Antibody binder design against a Sphingomonas DUF1963 protein

The target is a DUF1963 domain-containing protein from an unclassified Sphingomonas.

Target sequence: MLSIRDTPALHRALNTALPPDLRNLLIRRSEQVTGQGDYDFADLAHFIVIEPDDTVPALEREAGVPLTTDPCFEFIERHPGGWLEAVMILSDDGFGLAFFLPDDALDPQLRSLFD

Starting antibody Fv, numbered sequentially along each chain: VH: QVQLTESGPGLVAPSQSLSITCTVSGFSLKKNGVHWVRQPPGKGLEWLVVIFKNGKTFYNSALKSRLSISKDNSKSQVFLKMNSLQTDDTAMYYCARGKNMDYWGQGTTLTVSS VL: DIELTQSPATLSVTPGDSVSLSCRASQSISFVLHWYQQKSHESPRLLIKYVKKSESGIPSRFSGSGSGTDFTLSINSVETEDFGMYFCQQNLGLPATFGGGTKLEIK

Backbone model:
């Protein structure tokens, strides 16, 4: 998984060979959340990019929330390039946890948690 | 029942400073953030600032140099301060709860006039 | 900043008419769009969150639709209590921003 908790982690992820549609999505969302960098990413959001080898226990540990019981996503959106974005609001302040995952390249049990 | 109540000076001269207080009941400032939003007479809504439950603050960048926000969790109060008031700061000032601004106070009018 | 443009600025209608209010975002905001009602001399009231999720106690004649950049609030069979201002608002990112509003007024 790519776990993005702050601006340095975001820049490290963007400096890797990401699929173009995922790269564009991460850039657009991070800029929206931070007001074009006016606000600190670490105070507002946590992005997790799910990879094929990821396990549910590892994702739950990194996210700090359970995923195996009816997870309550505020929304799930499909994006170009076969990417899903699933957003949880973790606090009444609106701190957001977003999962980014391929629609069709994950283990079916893992993928079904995001239906 | 959730309530928010704003209180402020009403009339202030240009170049002076504003202090307004939002007093909340029916919910905890330890568990909820509070926003400030203003509305000039006959105009739309402008978001000013939020203070999160953990005390982190985020300001409208156009106003950041003139605004400060703080709170006292034990008194259930949020404090907005604005410096260098101008006549175009004349507005209704609201406090609102949480990320969706689901509950609003009645507002307090600020008039900046010489 | 994410700009929200509401149209029309004013709708003049007779009670019983059905209306649609438009909100357009300057960039995609996914589903993070909320609708507020503000009656004369009152504070705003949250009607609908996340495009289509009605708040408790909101009449079923209010509904929302859209995604991305184009959003609609629909009012089926307007009642006299519905006249006032309607604002859309986004908080996908900071600063939170509001549309300029649509005034719903009696013809």
């Amino acid at each position: 998984m790519l776990s993005i908790r702050d601006t340095p982690a975001l820049h490290r992820a963007l400096n890797t060979a990401l699929p173009p549609d995922l790269r564009n999505l991460l850039i657009r969302r991070s800029e929206q959340v931070t007001g074009q960098g006016d606000y600190d990413f670490a105070d507002l959001a946590h992005f997790i990019v799910i990879e094929p080898d990821d396990t549910v226990p590892a994702l739950e540990r990194e996210a700090g929330v359970p995923l195996t019981t009816d997870p309550c996503f505020e929304f799930i959106e499909r994006h170009p390039g076969g990417w899903l974005e699933a957003v949880m609001i973790l606090s009444d302040d609106g701190f957001g946890l977003a999962f980014f995952l391929p629609d069709d390249a994950l283990d079916p049990q893992l993928r079904s948690l995001f239906d | 029942q959730v309530q928010l109540t704003e209180s402020g000076p009403g009339l202030v001269a240009p170049s002076q400073s504003l202090s307004i207080t939002c007093t909340v009941s029916g919910f905890s400032l330890k568990k909820n953030g509070v926003h400030w939003v203003r509305q000039p007479p006959g105009k739309g809504l402008e978001w000013l600032v939020v203070i999160f439950k953990n005390g982190k603050t985020f300001y409208n960048s156009a106003l950041k140099s003139r605004l400060s926000i703080s709170k006292d969790n034990s008194k259930s109060q949020v404090f907005l301060k604005m410096n260098s008031l101008q006549t175009d700061d004349t507005a209704m000032y609201y406090c609102a709860r949480g990320k969706n601004m689901d509950y609003w106070g009645q507002g307090t009018t600020l008039t900046v006039s010489s | 900043d994410i700009e929200l443009t509401q149209s029309p600025a004013t709708l003049s209608v007779t009670p019983g008419d059905s209306v649609s209010l438009s909100c357009r975002a300057s960039q995609s905001i996914s589903f993070v769009l909320h609708w507020y009602q503000q009656k004369s001399h009152e504070s705003p009231r949250l009607l609908i969150k996340y495009v289509k999720k009605s708040e408790s106690g909101i009449p079923s004649r209010f509904s929302g639709s859209g995604s991305g950049t184009d959003f609609t609030l629909s009012i089926n069979s307007v009642e006299t209590e519905d006249f006032g201002m309607y604002f859309c608002q986004q908080n996908l990112g900071l600063p939170a921003t509001f549309g300029g509003g649509t005034k719903l007024e009696i013809k």

All structures and effects described here are computed predictions of the interface, not measurements.

Trial 1 changes light-chain Leu94 to Tyr. This CDR-L3 leucine rests against target Tyr39 and Leu44, and its backbone hydrogen-bonds to target Gly35. The substitution yields a binder predicted to grip less firmly than the starting design. No reliable pose emerges; the ring may be too bulky for this hydrophobic spot.

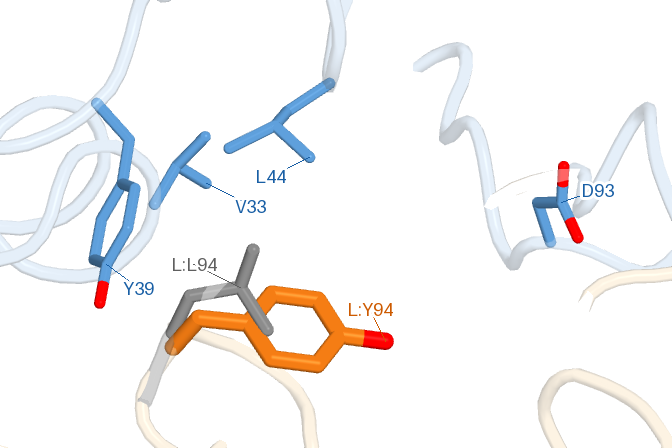
Light-chain Leu94 to Tyr near target Tyr39 and Leu44, with the old side chain gray, the new one orange and target residues blue. Here and below, any dashes link polar atoms that lie close in one sampled model; the text counts only contacts that most of the models share.

Trial 2 combines heavy-chain Lys56 to Leu with light-chain Gln27 to His and Ser30 to Tyr. The originals form, respectively, a salt bridge with target Asp43 and hydrogen bonds to target Gln32 and Glu77. Predicted engagement wanes sharply. The placement is uncertain, and although losing polar partners is a plausible cause, no single substitution can be blamed.

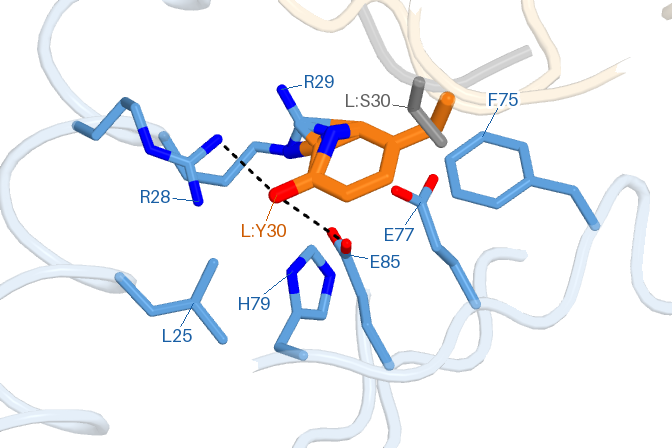
Light-chain Ser30 to Tyr near target Arg29, Phe75 and Glu77.

Trial 3 changes heavy-chain Lys56 to Arg, light-chain Leu92 to Pro and light-chain Gly93 to Ala. The lysine pairs with target Asp43, the leucine lies against target Arg29 and Gln32, and the glycine grazes target Gln32 and Val33. Predicted binding trails far behind the running best, without a dependable pose. Arginine keeps the charge, so a constrained CDR-L3 backbone is a reasonable but unproven suspect.

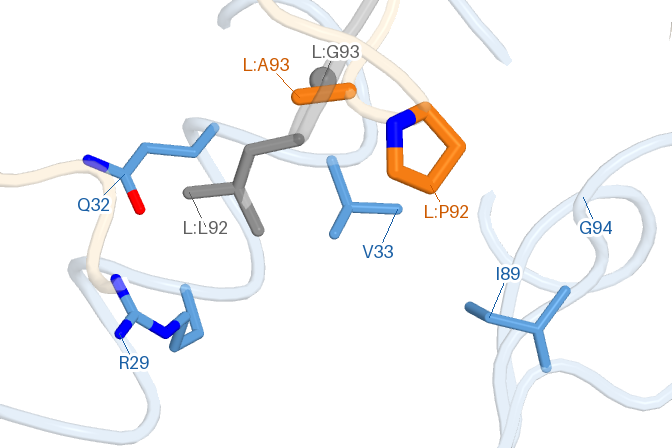
Light-chain Leu92 to Pro and Gly93 to Ala, overlaid on the earlier pose near target Arg29, Gln32 and Val33.

Trial 4 changes light-chain Leu92 to Arg, again at the contact with target Arg29 and Gln32. This is predicted to be detrimental to binding. The model finds no convincing placement, perhaps because the new positive charge repels target Arg29.

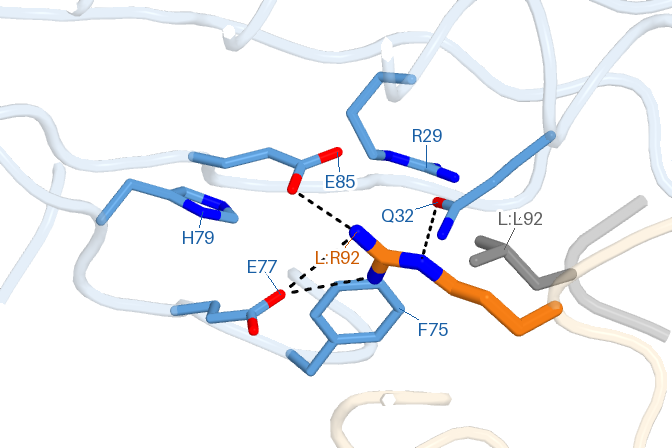
Light-chain Leu92 to Arg near target Arg29 and Gln32.

Trial 5 changes heavy-chain Phe52 to Trp in CDR-H2, where the phenyl ring touches target Leu44 and Asp93. The resulting binder is predicted to grip more firmly and becomes the running best. Tryptophan keeps those contacts and reaches target Asp43, Gly94 and Phe95, suggesting that the larger ring fills available space.

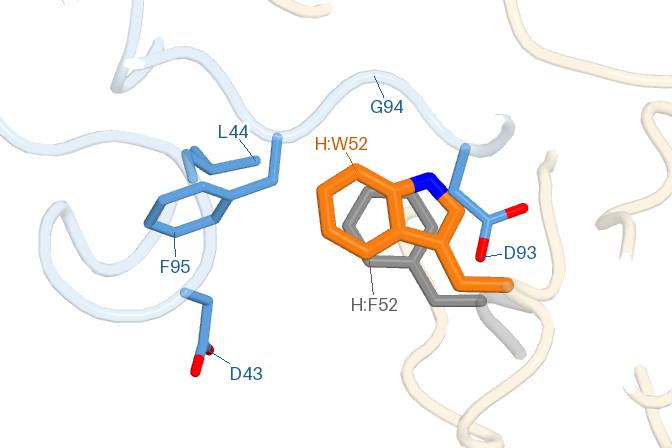
Heavy-chain Phe52 to Trp among target Asp43, Leu44, Asp93, Gly94 and Phe95.

Trial 6 combines heavy-chain Lys31 to Asn and Asn54 to Arg with light-chain Ser30 to Tyr. The heavy-chain residues only brush target Asp92 and Asp93, respectively, while the serine hydrogen-bonds to target Arg29 and Glu77 and touches target Phe75. Modelled engagement falls steeply, and the pose is unresolved. Light-chain Tyr30, shared with trial 2, may crowd this polar site, but it is never tested alone.

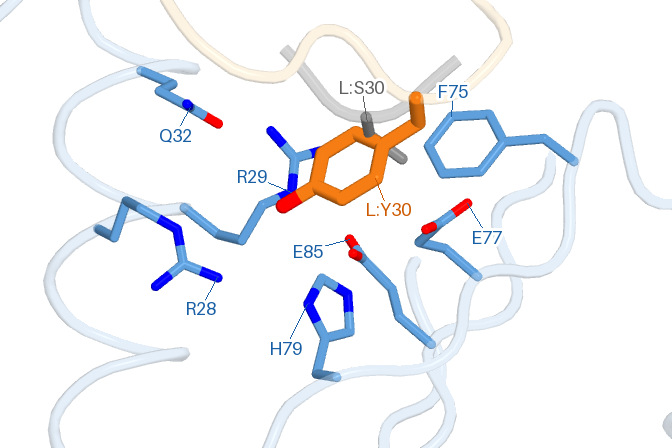
Light-chain Ser30 to Tyr beside target Arg29, Phe75 and Glu77.

Trial 7 changes light-chain Leu94 to Glu, at the contact with target Tyr39 and Leu44. Computed binding falls well short of the running best. No trustworthy pose results, probably because a carboxylate is costly to bury against these side chains.

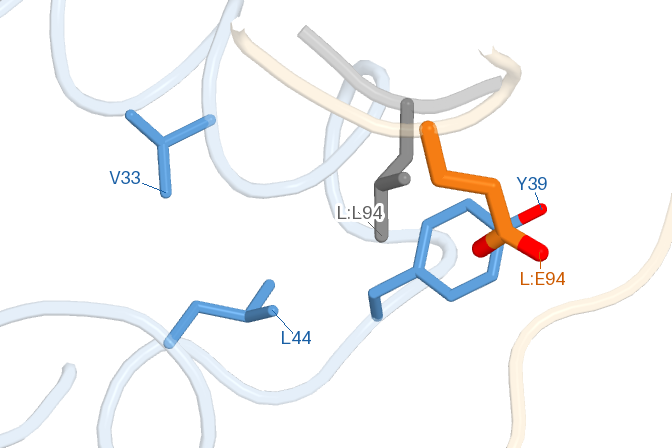
Light-chain Leu94 to Glu, overlaid on the earlier pose near target Val33, Tyr39 and Leu44.

Trial 8 changes light-chain Leu94 to Gly, removing the side chain that meets target Tyr39 and Leu44. This is predicted to be highly detrimental, and the placement is again uncertain. Together with the tyrosine and glutamate results, it suggests that the site needs nonpolar bulk of about leucine's size.

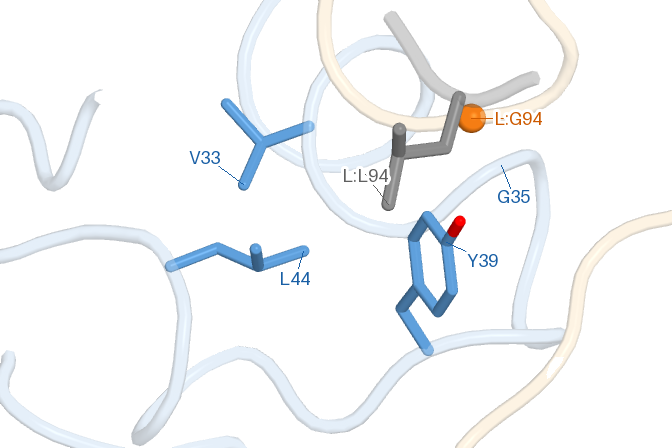
Light-chain Leu94 to Gly near target Val33, Gly35, Tyr39 and Leu44.

Trial 9 changes light-chain Leu92 to Ile, against target Arg29 and Gln32. The substitution gives a firmer predicted grip and is carried forward with heavy-chain Trp52. The partners are unchanged, so the contacts do not explain the gain; the branched side chain may simply fit better while remaining uncharged.

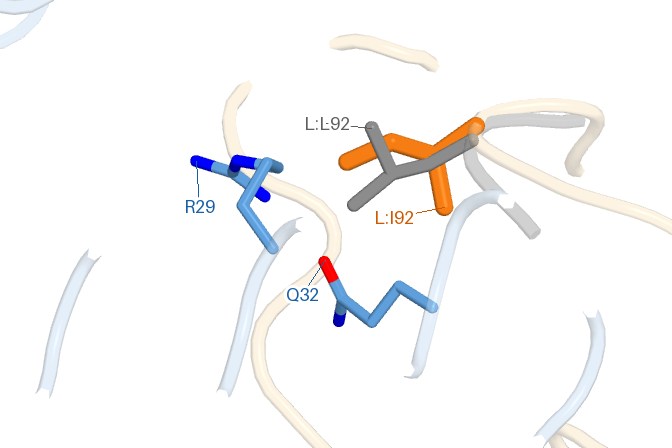
Light-chain Leu92 to Ile beside target Arg29 and Gln32.

Trial 10 combines heavy-chain Asn32 to Ile and Lys53 to Asp with light-chain Leu94 to Ser. The asparagine skims target Asp92 and Asp93, the lysine's backbone hydrogen-bonds to target Asp93, and the leucine meets target Gly35, Tyr39 and Leu44. Predicted engagement drops greatly, leaving no credible pose. Adding an acid beside an acidic loop and shrinking the leucine could each contribute.

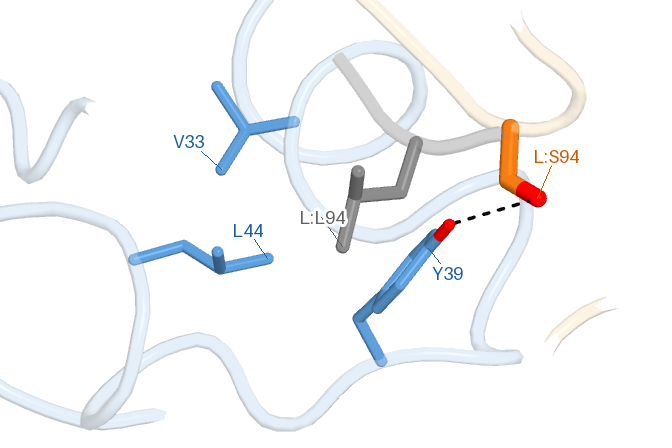
Light-chain Leu94 to Ser near target Val33, Tyr39 and Leu44.

Trial 11 changes heavy-chain Lys53 to Arg. The lysine lies against target Asp93 and hydrogen-bonds to it through the backbone. Predicted binding resembles that of the running best, so lysine stays. Arginine preserves these contacts and adds a salt bridge to target Asp93, whose benefit may be offset by the cost of shedding water.

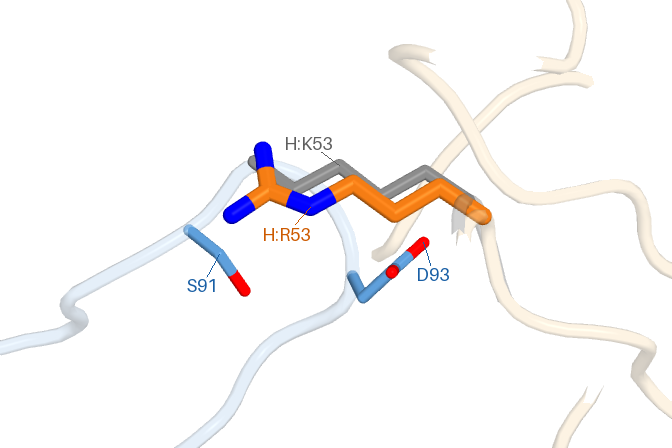
Heavy-chain Lys53 to Arg near target Ser91 and Asp93.

Trial 12 combines heavy-chain Lys99 to His with light-chain Ser30 to Asp and Phe31 to Gln. The CDR-H3 lysine touches target Ile89 and Gly94 and shares a backbone hydrogen bond with target Asp92. In CDR-L1, the serine hydrogen-bonds to target Arg29 and Glu77, and the phenylalanine covers target Phe75 and Glu77. The combination is predicted to benefit binding and becomes the running best.

Heavy-chain His99 keeps the backbone bond and contacts target Asp93 and Gly94. Light-chain Asp30 forms a salt bridge with target Arg29, though it sits near the like charges of target Glu77 and Glu85. Light-chain Gln31 still touches target Phe75 and hydrogen-bonds to target Glu77 and the backbone of target Ile76. Elsewhere, light-chain Ser28 gains a backbone bond to target Arg29, while heavy-chain Ser61 loses its hydrogen bond to target Asp38. Better polar pairing may explain the gain, but the credit belongs to the group.

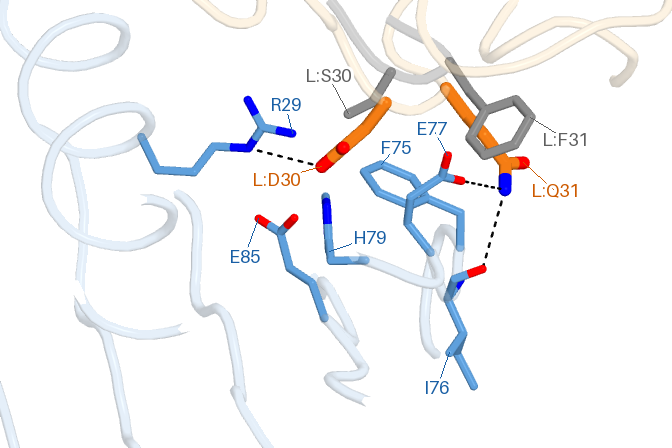
Light-chain Ser30 to Asp and Phe31 to Gln near target Arg29, Phe75, Ile76 and Glu77.

Trial 13 combines heavy-chain Lys53 to Arg, beside target Asp93, with light-chain Tyr50 to Phe and Lys53 to Val. In CDR-L2, the tyrosine rests on target Glu74 and Phe75, and the lysine holds target Glu74 through a salt bridge and a hydrogen bond to its backbone. The resulting binder is predicted to grip far less firmly. The arginine again pairs with target Asp93, the phenylalanine also reaches target Ile89, and heavy-chain Asn32 gains a hydrogen bond to target Asp92, but the valine makes no lasting contact. Since the arginine was neutral earlier, losing the hold on target Glu74 is the likeliest cause, although the missing tyrosine hydroxyl could also matter.

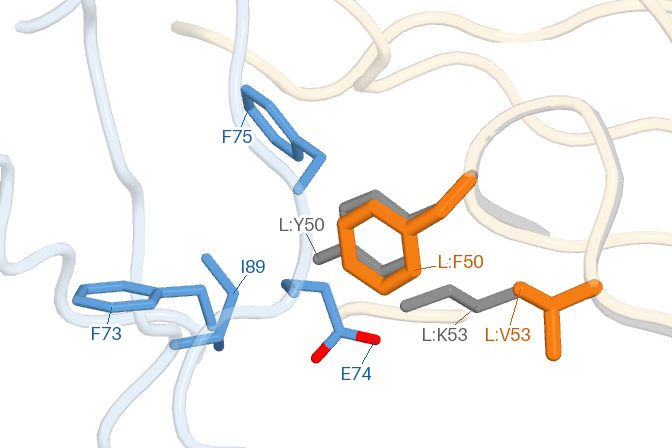
Light-chain Tyr50 to Phe and Lys53 to Val near target Glu74, Phe75 and Ile89.

Trial 14 changes heavy-chain Thr57 to Leu, at a CDR-H2 position that only grazes target Tyr39. Predicted engagement is essentially unchanged, and threonine stays. Leucine makes equally faint contact, so this side chain probably contributes little.

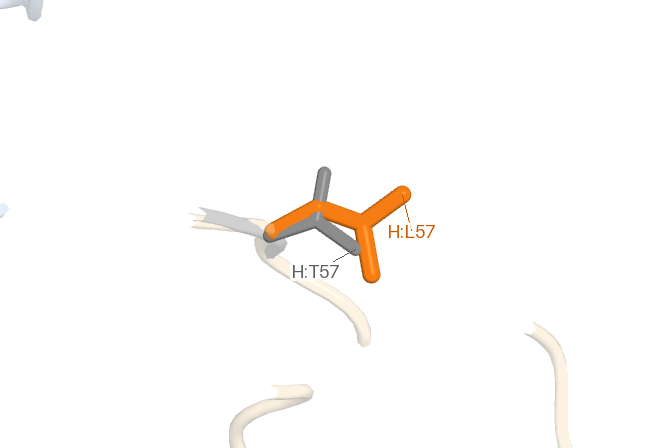
Heavy-chain Thr57 to Leu, with no target residue close enough to be drawn.

Trial 15 changes light-chain Gly93 to Pro, where the glycine lightly touches target Gln32 and Val33. Modelled binding lags far behind the running best. Proline presses against target Gln32, and light-chain Asp30 settles against target Arg29. However, light-chain Gln27 loses its hydrogen bond to target Gln32, and light-chain Ser28 and Ile92 lose their contacts with target Arg29. The rigid ring appears to disturb how the neighboring loops meet this target helix.

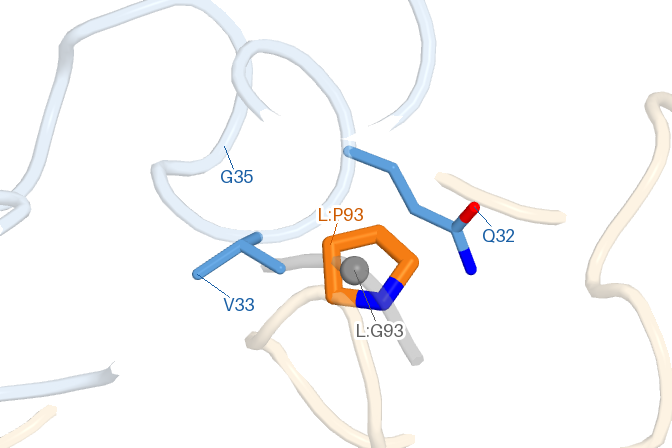
Light-chain Gly93 to Pro near target Gln32, Val33 and Gly35.

Trial 16 changes light-chain Gly93 to Val, at the same faint contact with target Gln32 and Val33. This is predicted to be strongly detrimental. Valine also meets target Gln32, and the backbone bond from light-chain Ser28 to target Arg29 again disappears. The position probably needs glycine's small size or backbone freedom.

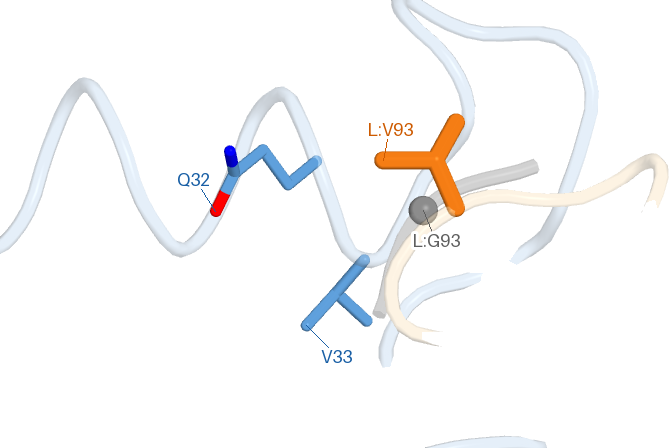
Light-chain Gly93 to Val beside target Gln32 and Val33.

Trial 17 changes light-chain Ser28 to Pro. This CDR-L1 serine hydrogen-bonds through its backbone to target Arg29 and Gln32. The variant is predicted to grip about as firmly as the running best and is not retained. Proline keeps the bond to target Gln32 and trades target Arg29 for Arg28, which it also lies against, apparently an even exchange.

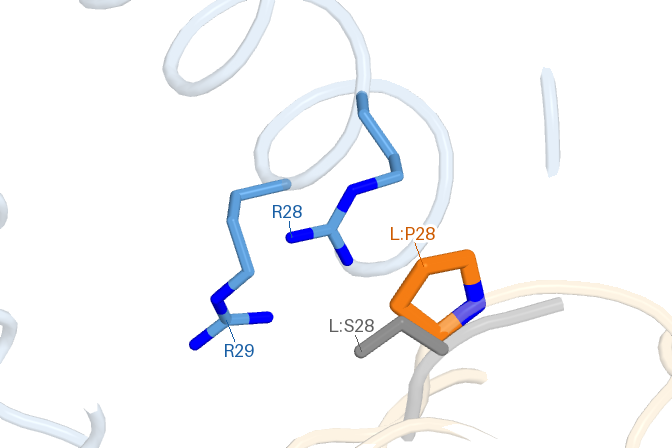
Light-chain Ser28 to Pro near target Arg28 and Arg29.

The best design overall comes from trial 12, carrying heavy-chain Trp52 and His99 and light-chain Asp30, Gln31 and Ile92. It is predicted to bind far better than the start, with a confidently modelled interface.

Its sequence: VH: QVQLTESGPGLVAPSQSLSITCTVSGFSLKKNGVHWVRQPPGKGLEWLVVIWKNGKTFYNSALKSRLSISKDNSKSQVFLKMNSLQTDDTAMYYCARGHNMDYWGQGTTLTVSS VL: DIELTQSPATLSVTPGDSVSLSCRASQSIDQVLHWYQQKSHESPRLLIKYVKKSESGIPSRFSGSGSGTDFTLSINSVETEDFGMYFCQQNIGLPATFGGGTKLEIK

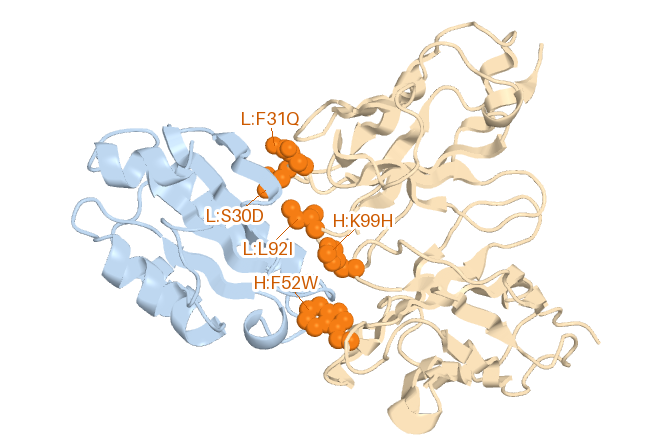
The final complex, with the target pale blue, the binder pale orange and side chains that differ from the start as orange spheres.

The predictions favor well-fitted nonpolar side chains at the core: tryptophan at heavy-chain 52 against target Leu44, Gly94 and Phe95, leucine at light-chain 94 against target Tyr39 and Leu44, and isoleucine at light-chain 92 against target Arg29. Around them, the best model pairs heavy-chain Lys56 with target Asp43 and light-chain Lys53 with target Glu74, while heavy-chain Gly33, Lys53 and His99 make backbone bonds to the target's Asp92–Asp93 loop. Polar light-chain Asp30 and Gln31, favored as a group with heavy-chain His99, serve target Arg29 and the strand from Phe75 to Glu77.

The predictions argue against replacing light-chain Gly93 with bulkier or stiffer residues, putting a positive charge at light-chain 92, or making light-chain 94 aromatic, acidic or tiny. More tentatively, they disfavor tyrosine at light-chain 30 and giving up the salt bridges to target Asp43 and Glu74.